The target is a DUF309 domain-containing protein from Gammaproteobacteria, and the chain shown may be one domain of it. Its binding site is a helical surface of mixed aromatic, aliphatic and polar side chains, bordered by loops.

Target sequence: MSNPPVDEIYKNVPGDGSPDWEHTFYGHLSEYGEWDIEKFWIFHKALIEVGMLVKEGTSVDRNLAYALLYIQHGVLVHISSHFNSRVSWKFESIDDEELRDYAERFQLAILGAISGDIVPESSFDLINPLIK

The starting design, a 71-residue minibinder: RRKFKSEEEFREYIARKVLIETAYFGDIIDDDIKEELVEILLAKKPKTAREFLRDLREEVLKAARRALRKR

Backbone model:
């Protein structure tokens, strides 16, 4: 059964040559080393919507949980490398304070997608323009 | 999958991925090991992003295990 926010999350997992991979948030980040803000907000909205579906149920699908963990690991490794002075690579188009704000939004949304505990948009200065 | 203009561009991509993936291990994975990893991954010629990312993680873990056994 098709479920658009779940489908968006699965598109962020590397596939067997799907042309959509590079157009997703994590696919673009992984292939180009760039934090694309528009793609981030699309992915973030999908996480929030999945969290709302999880809130309605009693369990998280095993394949969805794997996808979330896969993406979380990849994104956090890039964020960690950005702040690691021993690594010669950094994001070029986003400064440290911006990245800290996005990292907070990312991690809370990932946790919300698993738990169903969604922090309201009004709790943040950095608001997803695609929600509501 | 991203298309690379040259083998040199692909090598630079691999080098970046190795730097990021090996950061956990600090000086246990030194520059010589990182350079070896780049050559191993370049030689594998993965066809998809999934294949490359799997190979990257497997090879980095192997290198870390070898390095830890020497300590």
């Amino acid at each position: 059964m098709s479920n658009p926010p779940v489908d968006e999350i699965y598109k962020n997992v590397p596939g067997d040559g799907s042309p959509d991979w590079e157009h997703t948030f994590y696919g673009h980040l992984s292939e180009y080393g760039e934090w694309d803000i528009e793609k981030f907000w699309i992915f973030h909205k999908a996480l929030i919507e999945v969290g709302m579906l999880v809130k309605e149920g009693t369990s998280v699908d095993r394949n969805l949980a794997y996808a979330l963990l896969y993406i979380q690991h990849g994104v956090l490794v890039h964020i960690s490398s950005h702040f690691n002075s021993r690594v010669s690579w950094k994001f070029e188009s986003i400064d440290d304070e911006e990245l800290r704000d996005y990292a907070e939004r990312f991690q809370l949304a990932i946790l919300g997608a698993i738990s169903g505990d969604i922090v309201p948009e009004s709790s943040f200065d950095l608001i997803n323009p695609l929600i509501k | 999958r991203r298309k690379f203009k040259s083998e040199e561009e692909f090598r630079e991509y691999i080098a970046r991925k190795v730097l990021i993936e090996t950061a956990y291990f600090g000086d246990i994975i030194d520059d010589d090991i990182k350079e070896e990893l780049v050559e191993i991954l370049l030689a594998k010629k993965p066809k998809t992003a999934r294949e490359f990312l799997r190979d990257l993680r497997e090879e980095v873990l192997k290198a870390a295990r070898r390095a830890l056994r020497k300590r």

All structures and binding outcomes here are computed rather than measured. Each round mutates the best design so far, called the parent, and only a variant that outranks it is carried forward.

## Round 1: Ala49Leu

Ala49, in the binder's third helix, rests against target Trp21. Variant Ala49Leu shows a predicted loss in affinity and is set aside. It cannot be placed reliably on the target, so its contacts are unknown, though leucine may need more room than the site offers.

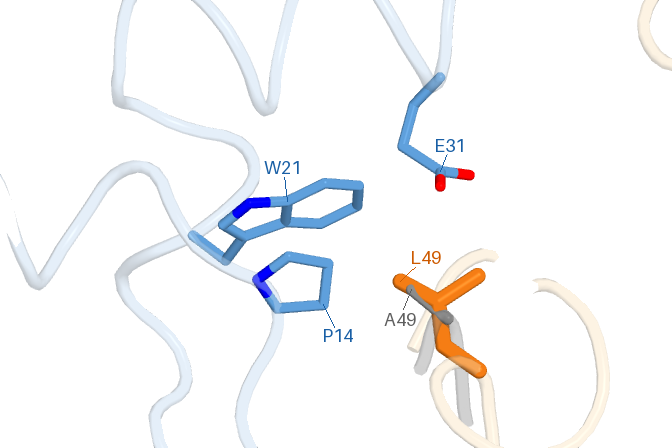
Ala49Leu near target Pro14, Trp21 and Glu31, with the old side chain gray, the new one orange and target residues blue. In every panel, a dashed line is a polar contact in that particular model; the text goes by what most predictions agree on, which may be fewer bonds.

## Round 2: Arg1Met

Arg1, at the binder's N terminus, only grazes target Glu22. The Arg1Met form is predicted to grip the target far more tightly and becomes the parent.

Methionine itself merely brushes target Glu22 and Glu31. Binder Arg2, however, adds packing and a backbone hydrogen bond with target Glu31, and binder Glu21 bonds to target His73, while binder Leu53 leaves target Pro14. Removing one charge from a very basic terminus may help its neighbor settle, although the contacts hardly explain so large a gain.

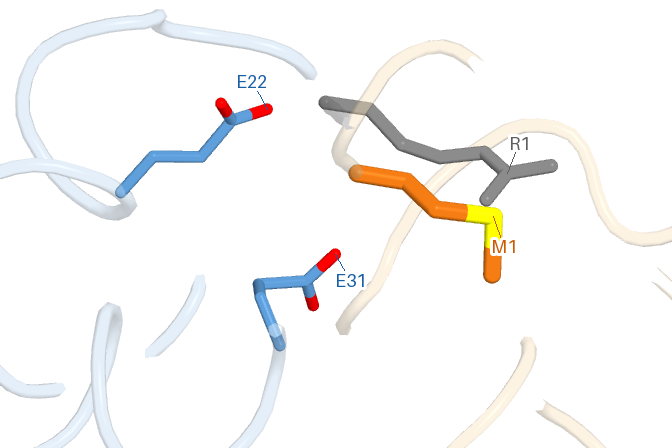
Arg1Met beside target Glu22 and Glu31.

## Round 3: Arg2Lys, Glu21Arg, Arg57Lys

Binder Arg2 engages target Glu22, Glu31 and Tyr32, binder Glu21 bonds to target His73, and binder Arg57 contacts target Tyr26, Tyr70 and His73. The model says Arg2Lys, Glu21Arg and Arg57Lys together weaken the interface, so the parent stands.

Lys2 keeps its backbone bonds but lacks arginine's side-chain bond to the target backbone. Arg21 barely reaches His73, and Lys57 has no steady partner. Any of these losses could contribute.

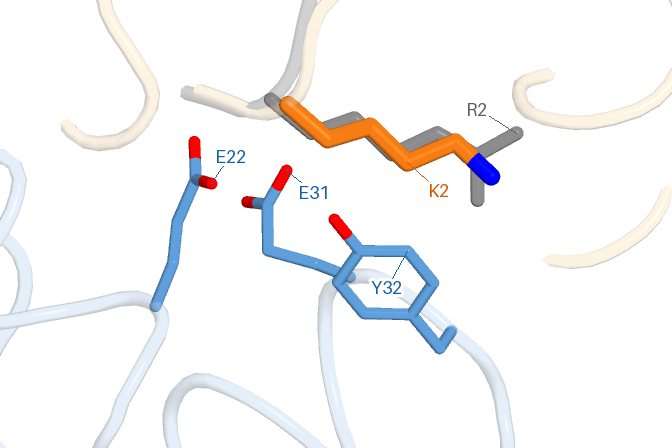
Arg2Lys with target Glu22, Glu31 and Tyr32.

## Round 4: Arg57Val

From the third helix, binder Arg57 hydrogen-bonds to target Tyr26 and lies against Tyr70 and His73. Modelled against the target, Arg57Val shows essentially no change in affinity, and the parent is kept.

Valine makes no lasting contact, and binder Tyr13 and Glu21 lose their bonds to target Glu31 and His73. These interactions apparently add little net stability, perhaps because water serves the polar groups equally well.

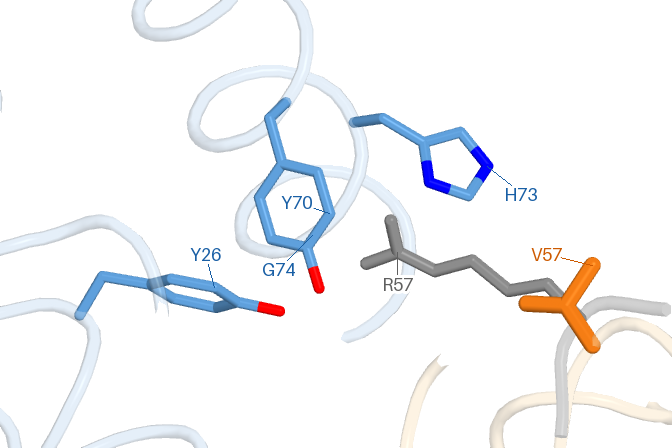
Arg57Val with target Tyr26, Tyr70, His73 and Gly74.

## Round 5: Lys17Ile, Glu21Lys, Arg50Gln

Binder Lys17 and Glu21 bond to target Ser30 and His73 respectively, while binder Arg50 touches target Pro14 and forms a salt bridge with Asp16. The form carrying Lys17Ile, Glu21Lys and Arg50Gln is expected to hold less tightly and is dropped.

Ile17 and Lys21 only skim the surface, and Gln50 meets target Pro14 and Gly15 without the salt bridge. The combined loss of polar links is a likely cause, but no single mutation can be blamed.

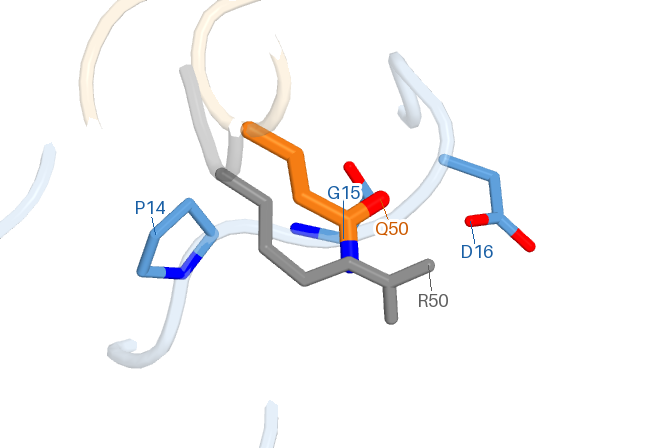
Arg50Gln beside target Pro14, Gly15 and Asp16.

## Round 6: Lys17Arg

Lys17, in the binder's first helix, bonds to both the backbone and side chain of target Ser30. In the model, Lys17Arg leaves the interface about as strong, and lysine is retained.

Arginine keeps the bond to the serine side chain, although the backbone bond and several hydrogen bonds elsewhere lapse. One long, positively charged donor seems able to stand in for another.

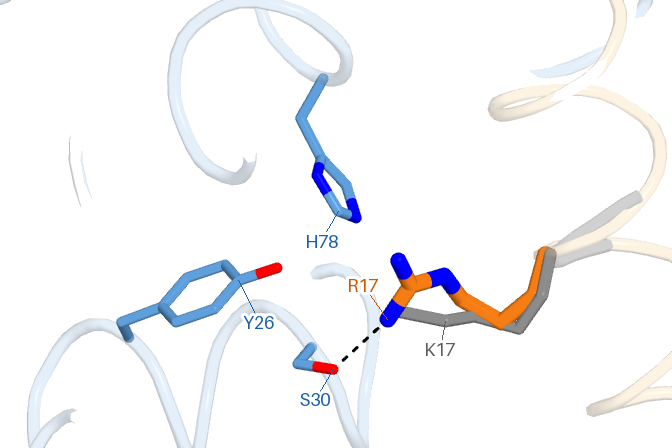
Lys17Arg with target Tyr26, Ser30 and His78.

## Round 7: Ala23Thr

Ala23, at the end of the binder's first helix, makes glancing contact with target Ser81, Asn84 and Val87. Variant Ala23Thr gives a computed gain in affinity and is the new parent.

Threonine packs against target Val77 and Ser81 and hydrogen-bonds to Ser81 and Asn84. Next to it, binder Tyr24 gains contacts with target Val77 and Ser80. A methyl and a hydroxyl on one small side chain probably suit this partly nonpolar, partly polar patch.

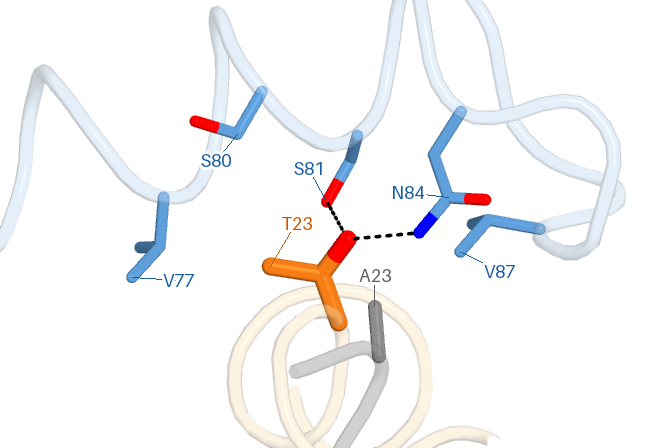
Ala23Thr among target Val77, Ser80, Ser81, Asn84 and Val87.

## Round 8: Ile14Val, Arg16Glu, Gly26Ser

Binder Ile14 has no steady target contact, and binder Gly26 scarcely meets target Arg86. Binder Arg16 bonds to the target backbone at Ser30 and Glu31 and leans on Trp89. With Ile14Val, Arg16Glu and Gly26Ser, the binder is predicted to grip more tightly, and all three are carried forward.

Val14 stays out of contact, Glu16 keeps only the Trp89 packing, and Ser26 bonds to target Asn84 and lies against Arg86. Binder Tyr13 shifts its bond to the backbone of target Ser30, while binder Lys17 trades that serine's hydroxyl for target His78. Either the new loop contacts or this rearrangement could underlie the gain.

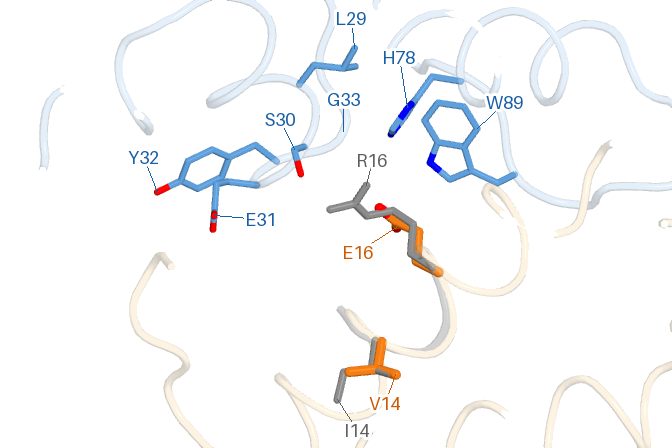
Arg16Glu and Ile14Val with target Leu29 through Gly33, His78 and Trp89.

## Round 9: Arg2Gln, Leu19Met, Ile20Arg

Binder Arg2 holds target Glu22, Glu31 and Tyr32, and binder Leu19 grazes target Ser81, Val87 and Ser88. Binder Ile20 nestles among target Val77, His78, Ser81 and Trp89. Arg2Gln, Leu19Met and Ile20Arg weaken the modelled interface and are discarded.

Gln2 keeps the hydrogen bonds but loses packing with Glu31, and Met19 rests on Ser88. Arg20 finds new hydrogen bonds but gives up Val77. Placing a charge in this largely nonpolar recess may be costly, though that mutation is not tested alone.

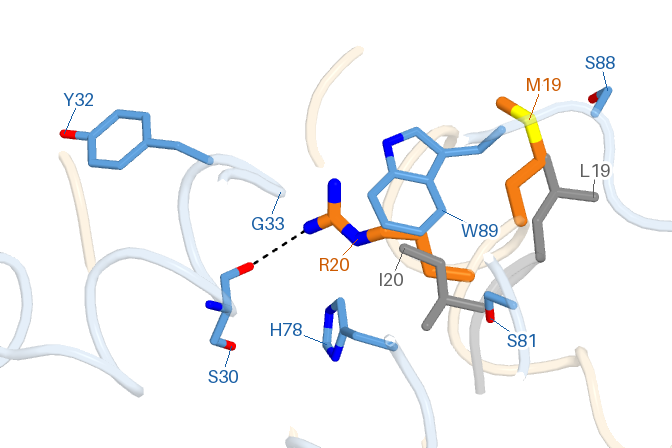
Ile20Arg and Leu19Met near target Ser30, His78, Ser81, Ser88 and Trp89.

## Round 10: Leu19Lys

Binder Leu19 lightly touches target Ser81, Val87 and Ser88. For Leu19Lys, predicted affinity is about unchanged, so the parent remains. Lysine adds a hydrogen bond to Ser88, whose benefit may be cancelled by the cost of displacing water and restraining a flexible chain.

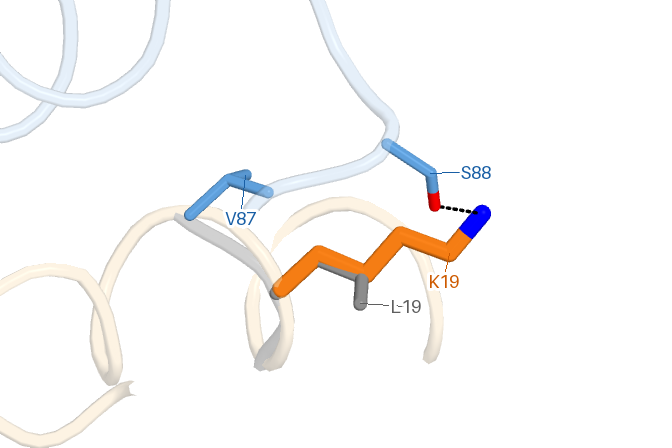
Leu19Lys beside target Val87 and Ser88.

## Round 11: Lys17Leu

Binder Lys17 now bridges target His78 and the backbone of target Ser30. The Lys17Leu form is computed to hold less tightly and is not kept. Leucine only brushes those residues. Its side chain cannot donate hydrogen bonds, and it seems to offer too little packing to compensate.

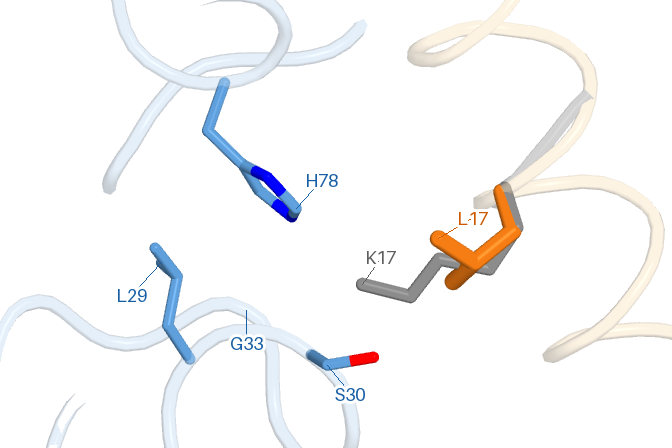
Lys17Leu with target Leu29, Ser30, Gly33 and His78.

## Round 12: Ala49Leu

In the current parent, Ala49 still sits against target Trp21. The model says Ala49Leu greatly weakens this interface, and alanine stays.

Leucine reaches target Glu31 as well as Trp21, but binder Arg2 loses its backbone bond to target Glu22, and binder Thr48 parts from target Asp16. The larger side chain probably wedges nearby contacts apart.

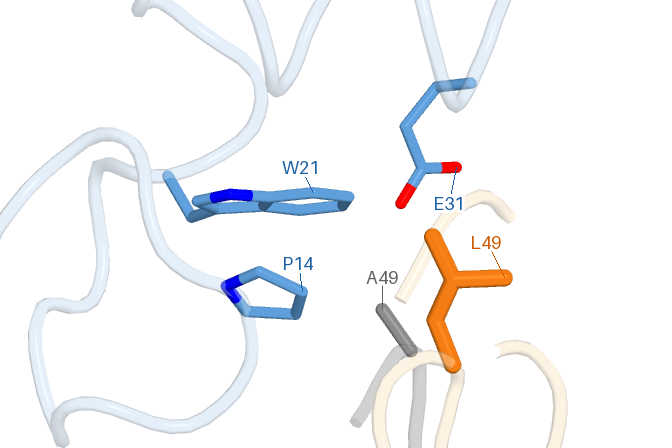
Ala49Leu with target Pro14, Trp21 and Glu31.

## Round 13: Lys17His

The amino group of binder Lys17 links target His78 and the Ser30 backbone. Variant Lys17His shows a large predicted loss in affinity and is rejected.

Histidine retains only the backbone bond. Shorter and mostly uncharged, it may lack the reach and charge that lysine and arginine share. The contacts do not explain why its penalty exceeds that of leucine.

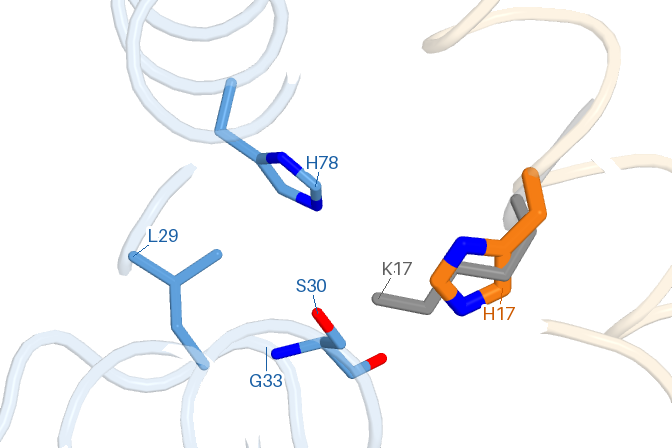
Lys17His with target Leu29, Ser30, Gly33 and His78.

## Round 14: Arg50Gln

Binder Arg50 lies along the target loop at Pro14 and Gly15. The Arg50Gln form is expected to grip far less tightly, leaving the parent in place.

Glutamine packs against target Pro14, Gly17 and Trp21 and bonds to the loop's backbone, yet binder Thr23 and Ser26 each lose a bond to target Asn84. The local gains may shift the binder at the expense of distant contacts. Losing positive charge near target Asp16 could also matter, although this parent shows no salt bridge there.

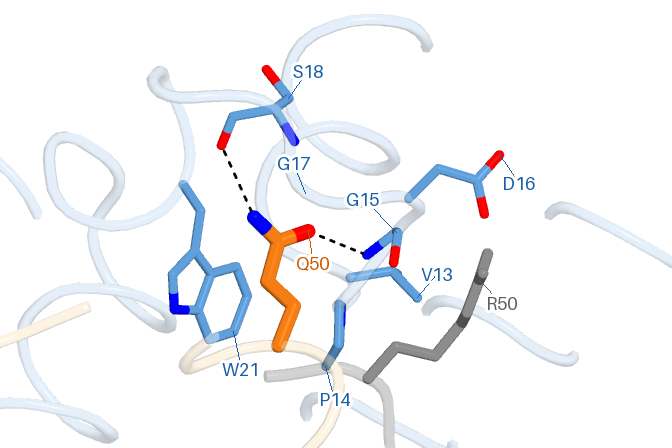
Arg50Gln with target Val13 through Ser18 and Trp21.

## Round 15: Ile20Phe

Binder Ile20 fits among target Val77, His78, Ser81 and Trp89, with a backbone bond to Ser81. Ile20Phe sharply weakens the predicted interface and is dropped.

Phenylalanine loses that bond and the Val77 contact, and binder Glu16 comes off Trp89. Nonpolar character alone appears insufficient, since a broad, flat ring probably cannot sit as the branched chain does.

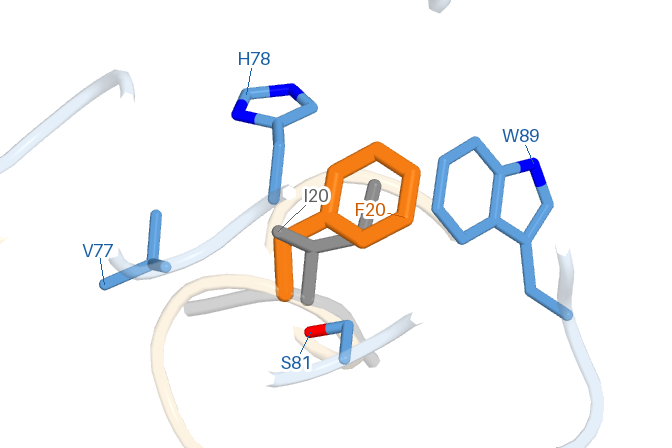
Ile20Phe among target Val77, His78, Ser81 and Trp89.

## Round 16: Lys17Ala, Leu19Arg, Glu21Asn

Binder Lys17 bonds to target Ser30 and His78, binder Leu19 skims the target near Ser88, and binder Glu21 bonds and packs with target His73. Together, Lys17Ala, Leu19Arg and Glu21Asn bring a large computed loss in affinity, and none is retained.

No dependable binding arrangement emerges, so contacts cannot be compared. Removal of the lysine is a plausible contributor given earlier rounds, but the effects are inseparable.

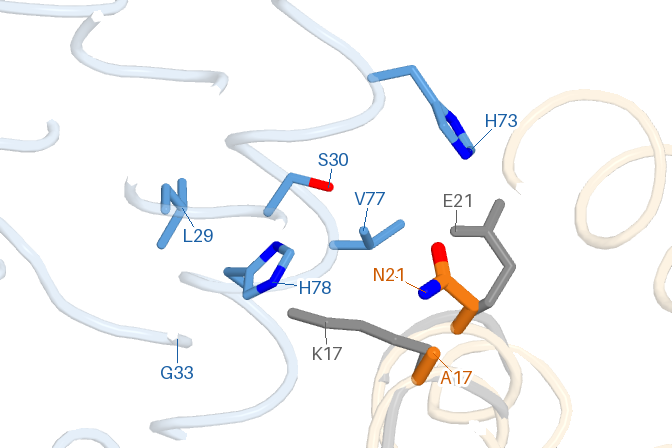
Glu21Asn and Lys17Ala, overlaid on the parent's pose, near target Ser30, His73, Val77 and His78.

## Round 17: Glu16Gly, Ser26Trp, Ala49Val

Binder Glu16 and Ala49 rest on target Trp89 and Trp21 respectively, and binder Ser26 engages target Asn84 and Arg86. With Glu16Gly, Ser26Trp and Ala49Val, the predicted grip is far looser, and the parent stands.

Gly16 loses contact, Trp26 keeps only Arg86, and Val49 still touches Trp21. Binder Arg2 gains a salt bridge to target Glu31 but loses its backbone bonds, partly echoing round 12. Crowding at position 49, a helix loosened by glycine and the missing serine hydroxyl are all possible causes.

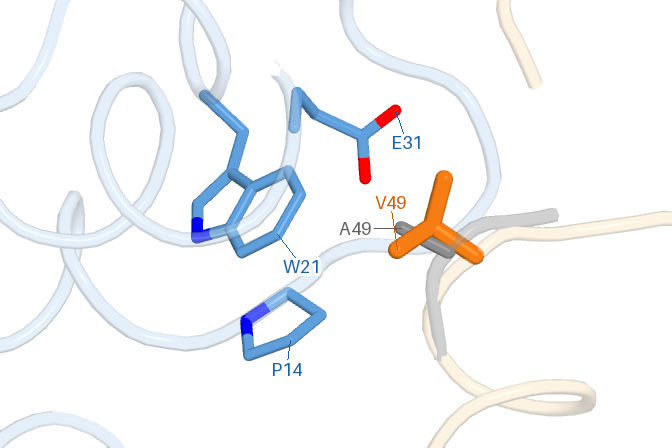
Ala49Val with target Pro14, Trp21 and Glu31.

## What the target favors

The best design is the round 8 variant, predicted to bind far better than the start. It carries Arg1Met, Ile14Val, Arg16Glu, Ala23Thr and Gly26Ser.

Final sequence: MRKFKSEEEFREYVAEKVLIETTYFSDIIDDDIKEELVEILLAKKPKTAREFLRDLREEVLKAARRALRKR

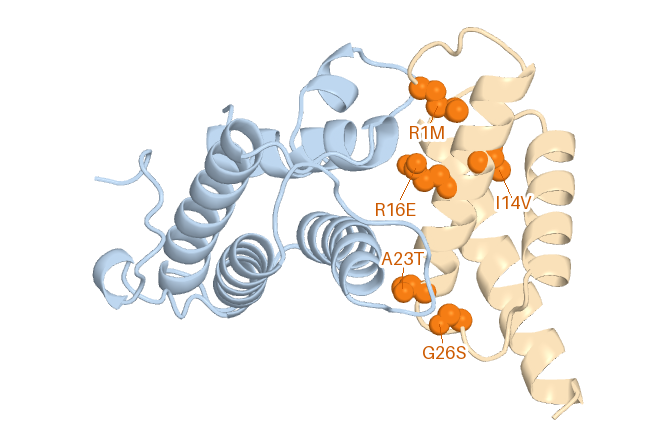
The final complex, with the target pale blue, the binder pale orange and side chains that differ from the start as orange spheres.

The predictions favor an interface built around the binder's first helix. Position 20 suits a branched aliphatic residue, isoleucine, against target Val77, His78, Ser81 and Trp89. Position 17 prefers a long, positively charged donor facing target Ser30, and threonine at 23 matches the mixed patch of target Val77, Ser81 and Asn84. Binder Ser26 extends this network, though its benefit is seen only in combination.

Elsewhere, the models prefer a small alanine at binder position 49 against target Trp21, and arginine at 50 beside the target's Pro14 loop. At the N terminus they favor methionine, followed by an Arg2 whose backbone bonds to target Glu22 and Glu31. Binder positions 19 and 57 tolerate the single substitutions tried.

The predictions argue against extra bulk at binder position 49, an aromatic ring at 20, leucine or histidine at 17, and glutamine at 50. They favor side chains that fit while preserving the surrounding interface over those that merely add contacts of their own.